# Antibody Fv variants against a Streptomyces carrier domain-containing protein

The target was a carrier domain-containing protein from Streptomyces: MNIREEVVTVLRGIGFRDDELTDGTVLAADLGIDSTELVEIVVALEQHFGIRVDMDEEGAFRTFGDLVACADRLMSVREG

The starting Fv, with heavy (HC) and light (LC) chains each numbered sequentially, was: VH: QVQLQQSGPELEKPGASVKISCKASGYTYTYYRINWVKQSHGKSLEWIGLISTLLDVASYNQKFRGKATLTVDKSSSTAYMDLLSLTSEDSAVYFCARHGFGRKARIYWGSGTPVTVSS VL: DIELTQSPAIMSASPGEKVTMTCSASSSDIYIHWYQQKSGTSPKRWIYDTSNLVSGVPGRFSGSGSGNSYSLTISSVEAEDDATYYCQQQNDYTWTFGSGTKVEIK

Predicted complex (target, then binder):
């Protein structure tokens, strides 16, 4: 499983293009994502991967790379 | 071409309820948000609320809680707004606005549904 | 709880004049957009994030501002600019519209 490609798949489903999704892409400034949209996106990732994200423990999701890193970490713990 | 078709004009009596529809054609994104806006007598715009299809969650302007109910039928790409217990103050044109995620997403507006509540 | 105060409520201008309208926000942590609405039509987003023109909007339009004070300027008005202009705050899921500035071209 390629975690990055799966995260891109989820974000494509809500209307983002692959070429605007890089590790440094800032979710709020570059993509215009507000806090309620971020919550929805995180829940969509939980459903996609079968994981549970504690947003208080994970800290702020500032960039696209933060989403990928979170999913990657949680998938490693779940499978380990 | 994305087009939003709203249901036609409504003429109702006080105390009645009405259901306004907003159907999209040509829209390609799987998930979206629909905002609803009220405009009385061609004046200021009032935000009623939104519904998001990602989690099927509606959020409302406090002023419209108990007045408006927002739903979506995703299979028909049609959003609905129910207005309850109509009064003359509910007479207005009601617009739907559909867009993807992010504040930079293109917004597609319906042409508006006039609602007239006779007094 | 964001409040948007637009000024003036109504203005008249002759073709070629420069017009400026203002939008005062009660909070500084907001994204301000501008909409144009012609009589009998739906509103159209005209400017987003303070100063970015929506594709197809004529270059005579500009937006500026920061913090609590924002403006829309038409450098040289044309007859087709006869419309009502609304500022709109978008912060999280909430949309708040100003009361509008009606521009009448004579």

All structures and effects on binding came from computation, not measurement.

(1) HC R33Y and R103Y replaced two arginines. HC R33 had formed salt bridges with target D34, E37 and E40, while HC R103 had hydrogen-bonded to the backbone of target A28 and G32. The variant was expected to be a far weaker binder than the starting design, which remained the current lead. HC Y33 hydrogen-bonded to target E40, and HC Y103 retained only target G32. Losing positive charge against an acidic surface was the likely cost.

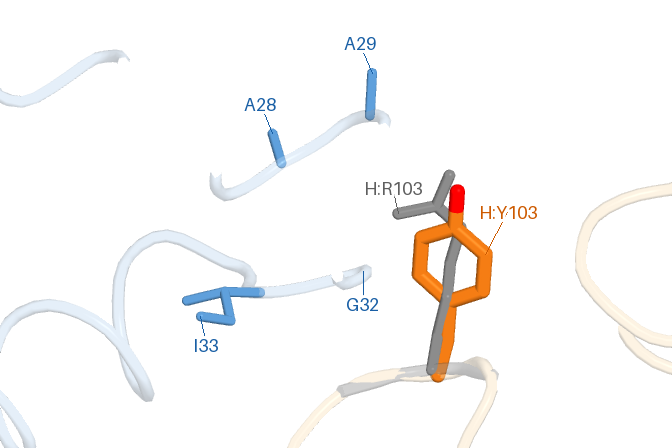
HC R103Y beside target A28, A29 and G32, with the old side chain gray, the new one orange and target residues blue. In every panel, a dashed line is a polar contact in that particular model; the discussion ignores those that don't recur across predictions.

(2) HC L55M, G102F and R103F were combined. HC L55 had rested against target E40 and V43, while the backbones of HC G102 and R103 had bonded to target E37 and G32, respectively. These changes were predicted to diminish binding greatly. The complex could not be modelled reliably, so contacts offered no explanation, although two added rings may have crowded CDR-H3.

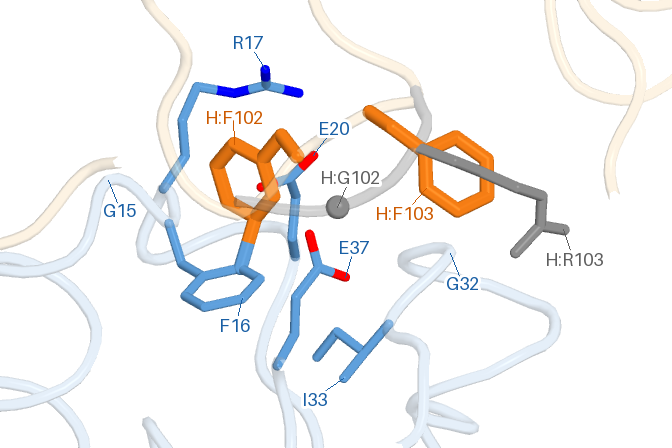
HC G102F and R103F with target F16, G32, I33 and E37.

(3) HC S52G, L54F and L55F altered CDR-H2, where the serine had hydrogen-bonded to target E40 and the leucines had covered target I14, E40, V43 and A44. A weaker binder was expected. The serine's bond disappeared, HC F54 exchanged target I14 for V43 and Q47, and HC F55 added target V39. The wider reach of the rings apparently did not offset the losses.

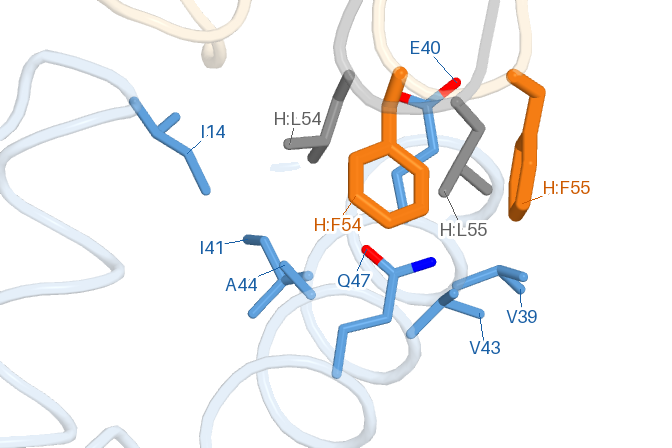
HC L54F and L55F with target V39, E40, V43, A44 and Q47.

(4) HC Y29I and L55T changed a tyrosine lying against target G15 and a leucine touching target E40 and V43. Predicted binding was essentially unchanged, and the current lead was kept. HC I29 contacted target I14 and G15, while HC T55 gave up target V43 but hydrogen-bonded to E40. Both positions seemed able to accept a smaller side chain.

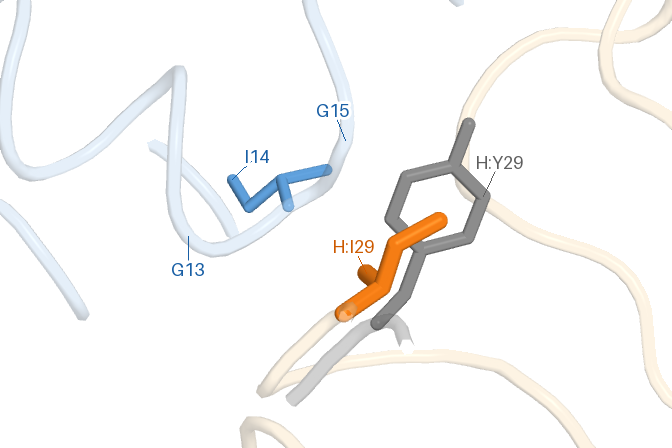
HC Y29I with target G13, I14 and G15.

(5) HC Y31H and F101T replaced two aromatics flanking target I14. HC Y31 had also made a backbone hydrogen bond to target G13, and HC F101 had touched target F16, E37 and E40. The pair was predicted to diminish binding. HC H31 lacked the backbone bond, and HC T101 no longer reached target E40. Smaller, more polar residues probably covered this hydrophobic patch less well.

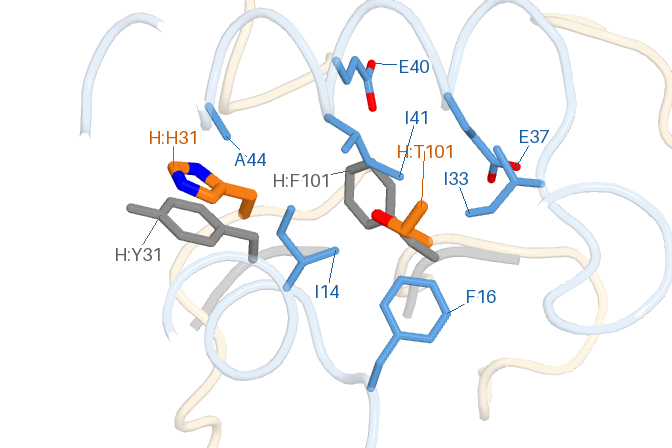
HC F101T and Y31H with target I14, F16, E37 and E40.

(6) HC Y31L accompanied HC L54D. The tyrosine had engaged target G13 and I14, and the leucine target I14, E40 and A44. This variant was expected to be a weaker binder. HC L31 lost the bond to target G13, although HC T30 gained one there. HC D54 only grazed the target helix, plausibly because target E40 repelled its carboxylate.

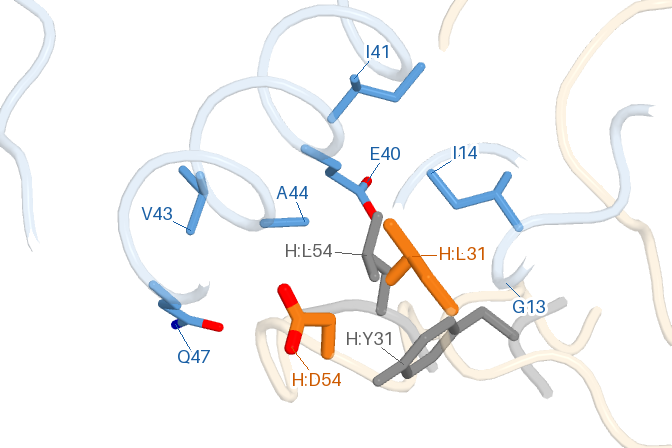
HC Y31L and L54D with target G13, I14, E40 and A44.

(7) HC G102L and R103H changed neighbours in CDR-H3, the first hydrogen-bonded to target E37 and the second to target A28 and G32. Binding was predicted to diminish sharply. No dependable placement emerged to show why, but the loop may have needed glycine's small size or flexibility to present its backbone to the target.

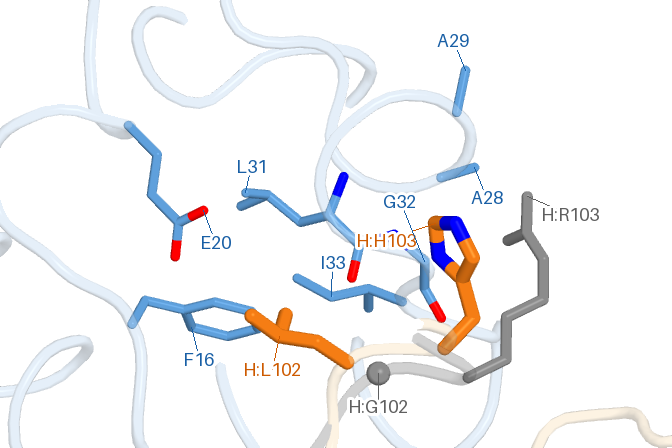
HC R103H and G102L, superimposed on the earlier design's pose, with target F16, A28 and G32.

(8) HC Y29K, R33L and L54R redistributed positive charge. The original residues had contacted, in order, target G15, the acidic cluster of D34, E37 and E40, and the patch of I14, E40 and A44. The result was expected to be a much weaker binder. Its contacts were uncertain, though removing the HC R33 salt bridges was a plausible contributor.

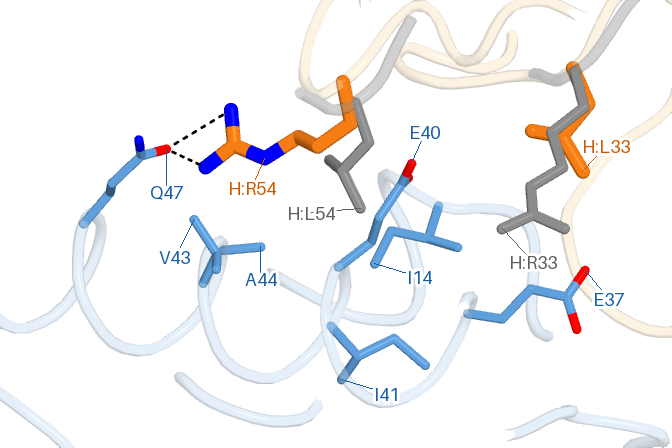
HC L54R and R33L with target I14, E37, E40 and A44.

(9) HC F101L was paired with LC Y93R. The phenylalanine had lain against target I14, F16, E37 and E40, and the tyrosine against target T36. Binding was predicted to stay about level, so neither change was adopted. HC L101 lost only target F16, and LC R93 still touched target T36, suggesting that neither ring was essential.

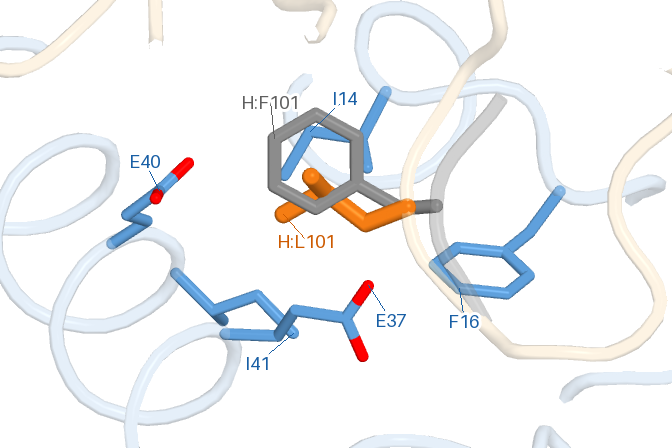
HC F101L with target I14, F16, E37 and E40.

(10) HC A105Q and LC D92G were made together. The alanine had no consistent target contact, whereas the aspartate had hydrogen-bonded to target S35 while sitting near target D34. The changes were predicted to boost binding, and this variant became the current lead. HC Q105 hydrogen-bonded to the backbone of target G15, and LC G92 merely brushed target D34 and T36. The new bond, relief of charge repulsion, or both may have outweighed the lost bonds to target S35.

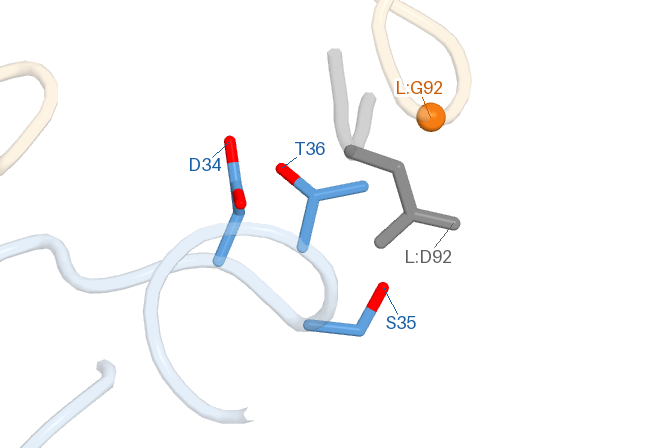
LC D92G with target D34, S35 and T36.

(11) HC L54Y and G102D replaced a leucine nestled among target I14, E40, I41 and A44 and the glycine bonded to target E37. A far weaker binder than the current lead was expected. The interface could not be predicted with confidence, but a bulky ring on the helix and a carboxylate near target E37 were both possible liabilities.

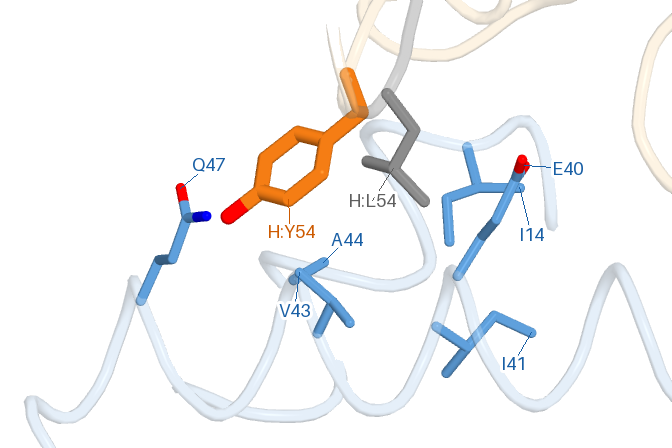
HC L54Y with target I14, E40, I41 and A44.

(12) HC Y29T, L54F and F101M were introduced. HC Y29 had touched target G15, and the other two had shared target I14, E40 and I41, with HC F101 also bonding to the I14 backbone. Together they were predicted to diminish binding. HC T29 shifted to target I14, HC F54 kept only target A44, and HC M101 lost the backbone bond along with target F16 and I41. Sparser hydrophobic packing was the likely cause.

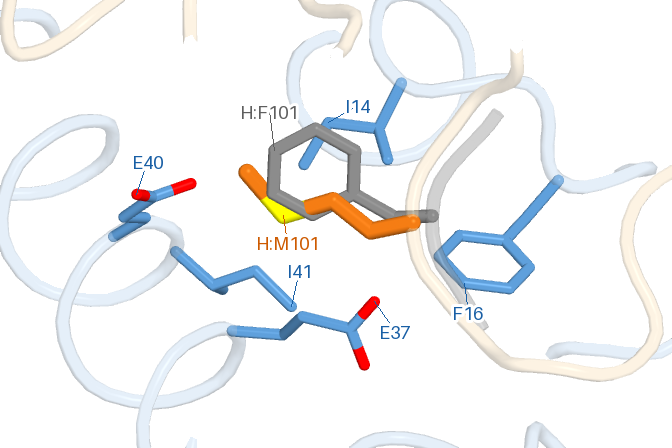
HC F101M with target I14, F16, E37, E40 and I41.

(13) HC Y29K and G100E placed charges where the tyrosine had met target G15 and the glycine had skimmed target I14. The variant was expected to be a weaker binder. HC K29 touched target I14 and G15, while HC E100 lay at the edge of target E37. Hydrogen bonds from HC Y31, F101 and K104 to target G13, I14 and A29 vanished, perhaps because repulsion between the glutamates displaced the loops.

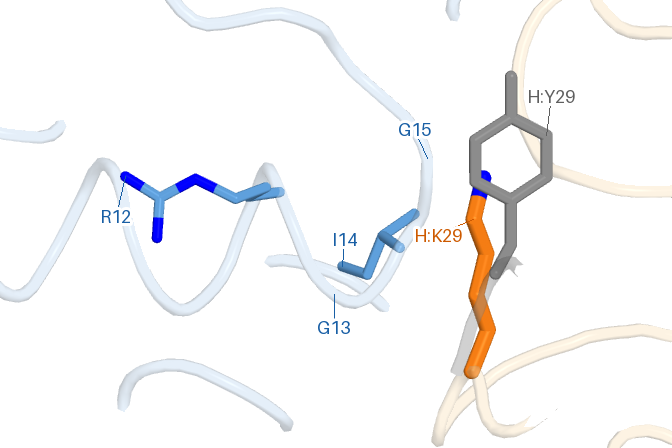
HC Y29K with target R12, G13, I14 and G15.

(14) HC Y31L, L55Y and F101H spanned all three HC binding loops. HC Y31 had engaged target G13 and I14, HC L55 target E40, V43 and A44, and HC F101 the surface around target I14, F16 and I41. The combination was predicted to diminish binding severely. Without a trustworthy model of the complex, the loss could not be traced to particular contacts.

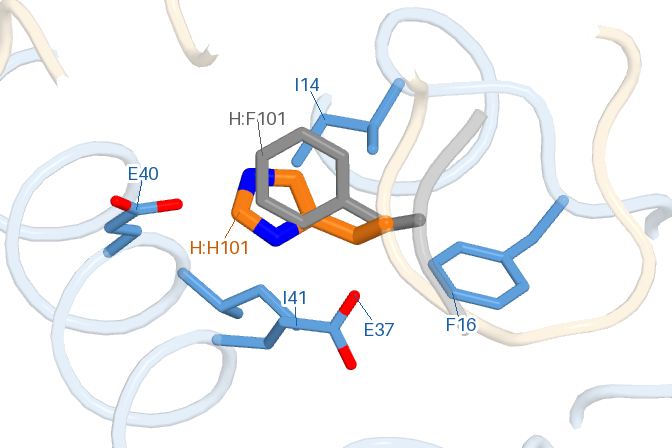
HC F101H with target I14, F16, E37, E40 and I41.

(15) HC L54I and I107V altered the leucine contacting target I14, E40, I41 and A44 and an isoleucine with no stable target contact. Expected to be a stronger binder, this variant became the current lead. HC I54 settled on target E40, V43 and A44, and HC V107 stayed out of the interface. HC Y29 gained contact with target I14, while HC F101 lost its backbone bond there. Isoleucine's branching may have suited the helix, but the contacts did not clearly explain the gain.

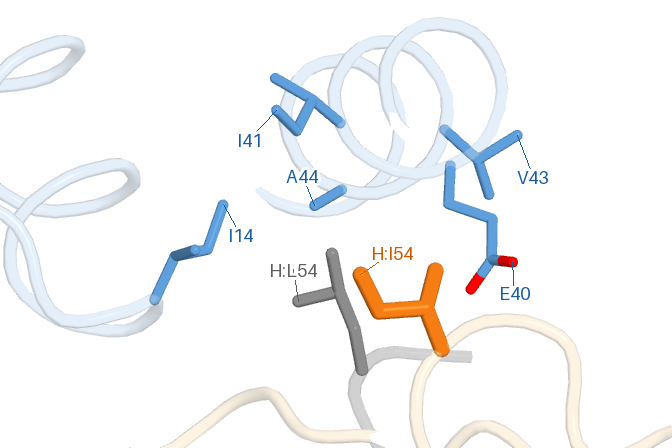
HC L54I with target I14, E40, V43 and A44.

(16) HC Y29F and F101L were combined with LC Q90H. HC Y29 had covered target G13 to G15, HC F101 had touched target I14, E37 and E40, and LC Q90 had hydrogen-bonded to target D34. The changes were predicted to boost binding and were retained. HC L101 added target I41, HC F29 made no lasting contact, and LC H90 only glanced target E37. HC T30 and Y31 lost their backbone bonds to target G13, but HC Y32 now bonded to the backbone of target G13 and I14. This rearrangement of CDR-H1 may have contributed alongside the leucine's packing.

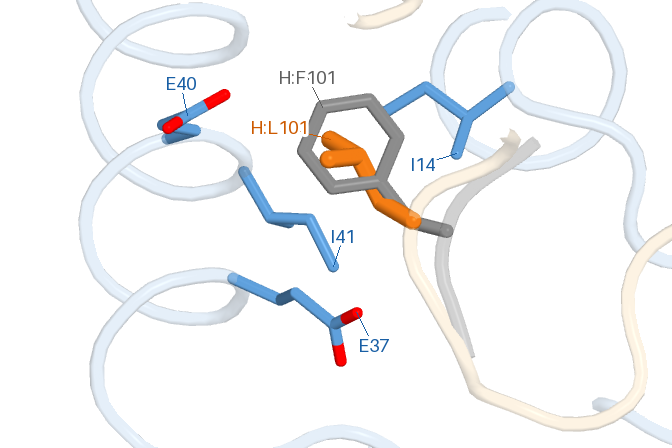
HC F101L with target I14, E37, E40 and I41.

Variant 16 was the best design overall, carrying HC Y29F, L54I, F101L, A105Q and I107V with LC Q90H and D92G. Its interface was modelled confidently, and it was expected to be a far stronger binder than the starting Fv.

Its sequence was: VH: QVQLQQSGPELEKPGASVKISCKASGYTFTYYRINWVKQSHGKSLEWIGLISTILDVASYNQKFRGKATLTVDKSSSTAYMDLLSLTSEDSAVYFCARHGLGRKQRVYWGSGTPVTVSS VL: DIELTQSPAIMSASPGEKVTMTCSASSSDIYIHWYQQKSGTSPKRWIYDTSNLVSGVPGRFSGSGSGNSYSLTISSVEAEDDATYYCQQHNGYTWTFGSGTKVEIK

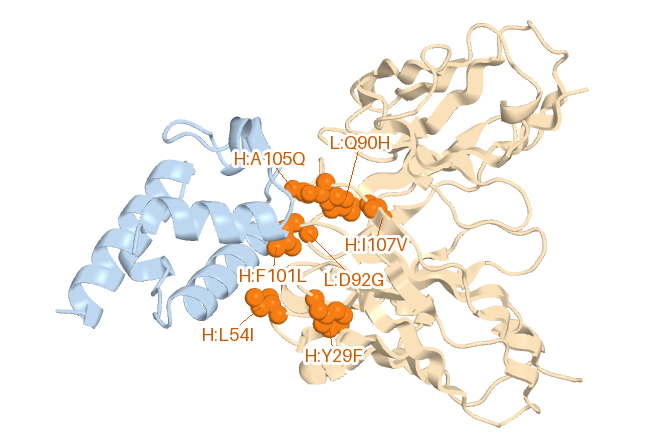
The final complex, with the target pale blue, the binder pale orange and side chains differing from the start as orange spheres.

The predictions favored a binder that complemented the target's acidic helix and covered the adjoining hydrophobic patch, although no change was tested alone. At target E37 and E40, they favored arginine at HC 33, a small hydrogen-bond donor at HC 52 and glycine at HC 102. Over target I14, I41, V43 and A44, they favored tyrosine at HC 31 and branched aliphatic residues at HC 54, 55 and 101. The target's exposed backbone was met by HC Y32 at G13 to G15, with HC Q105 packed alongside, and by the basic HC R103 and K104 at target G32 and D30. HC 29 was more permissive. The predictions disfavored acidic residues near the target's carboxylates, aromatic or charged residues at HC 54, polar residues at HC 101, and every combination that replaced HC Y31, R33, G102 or R103.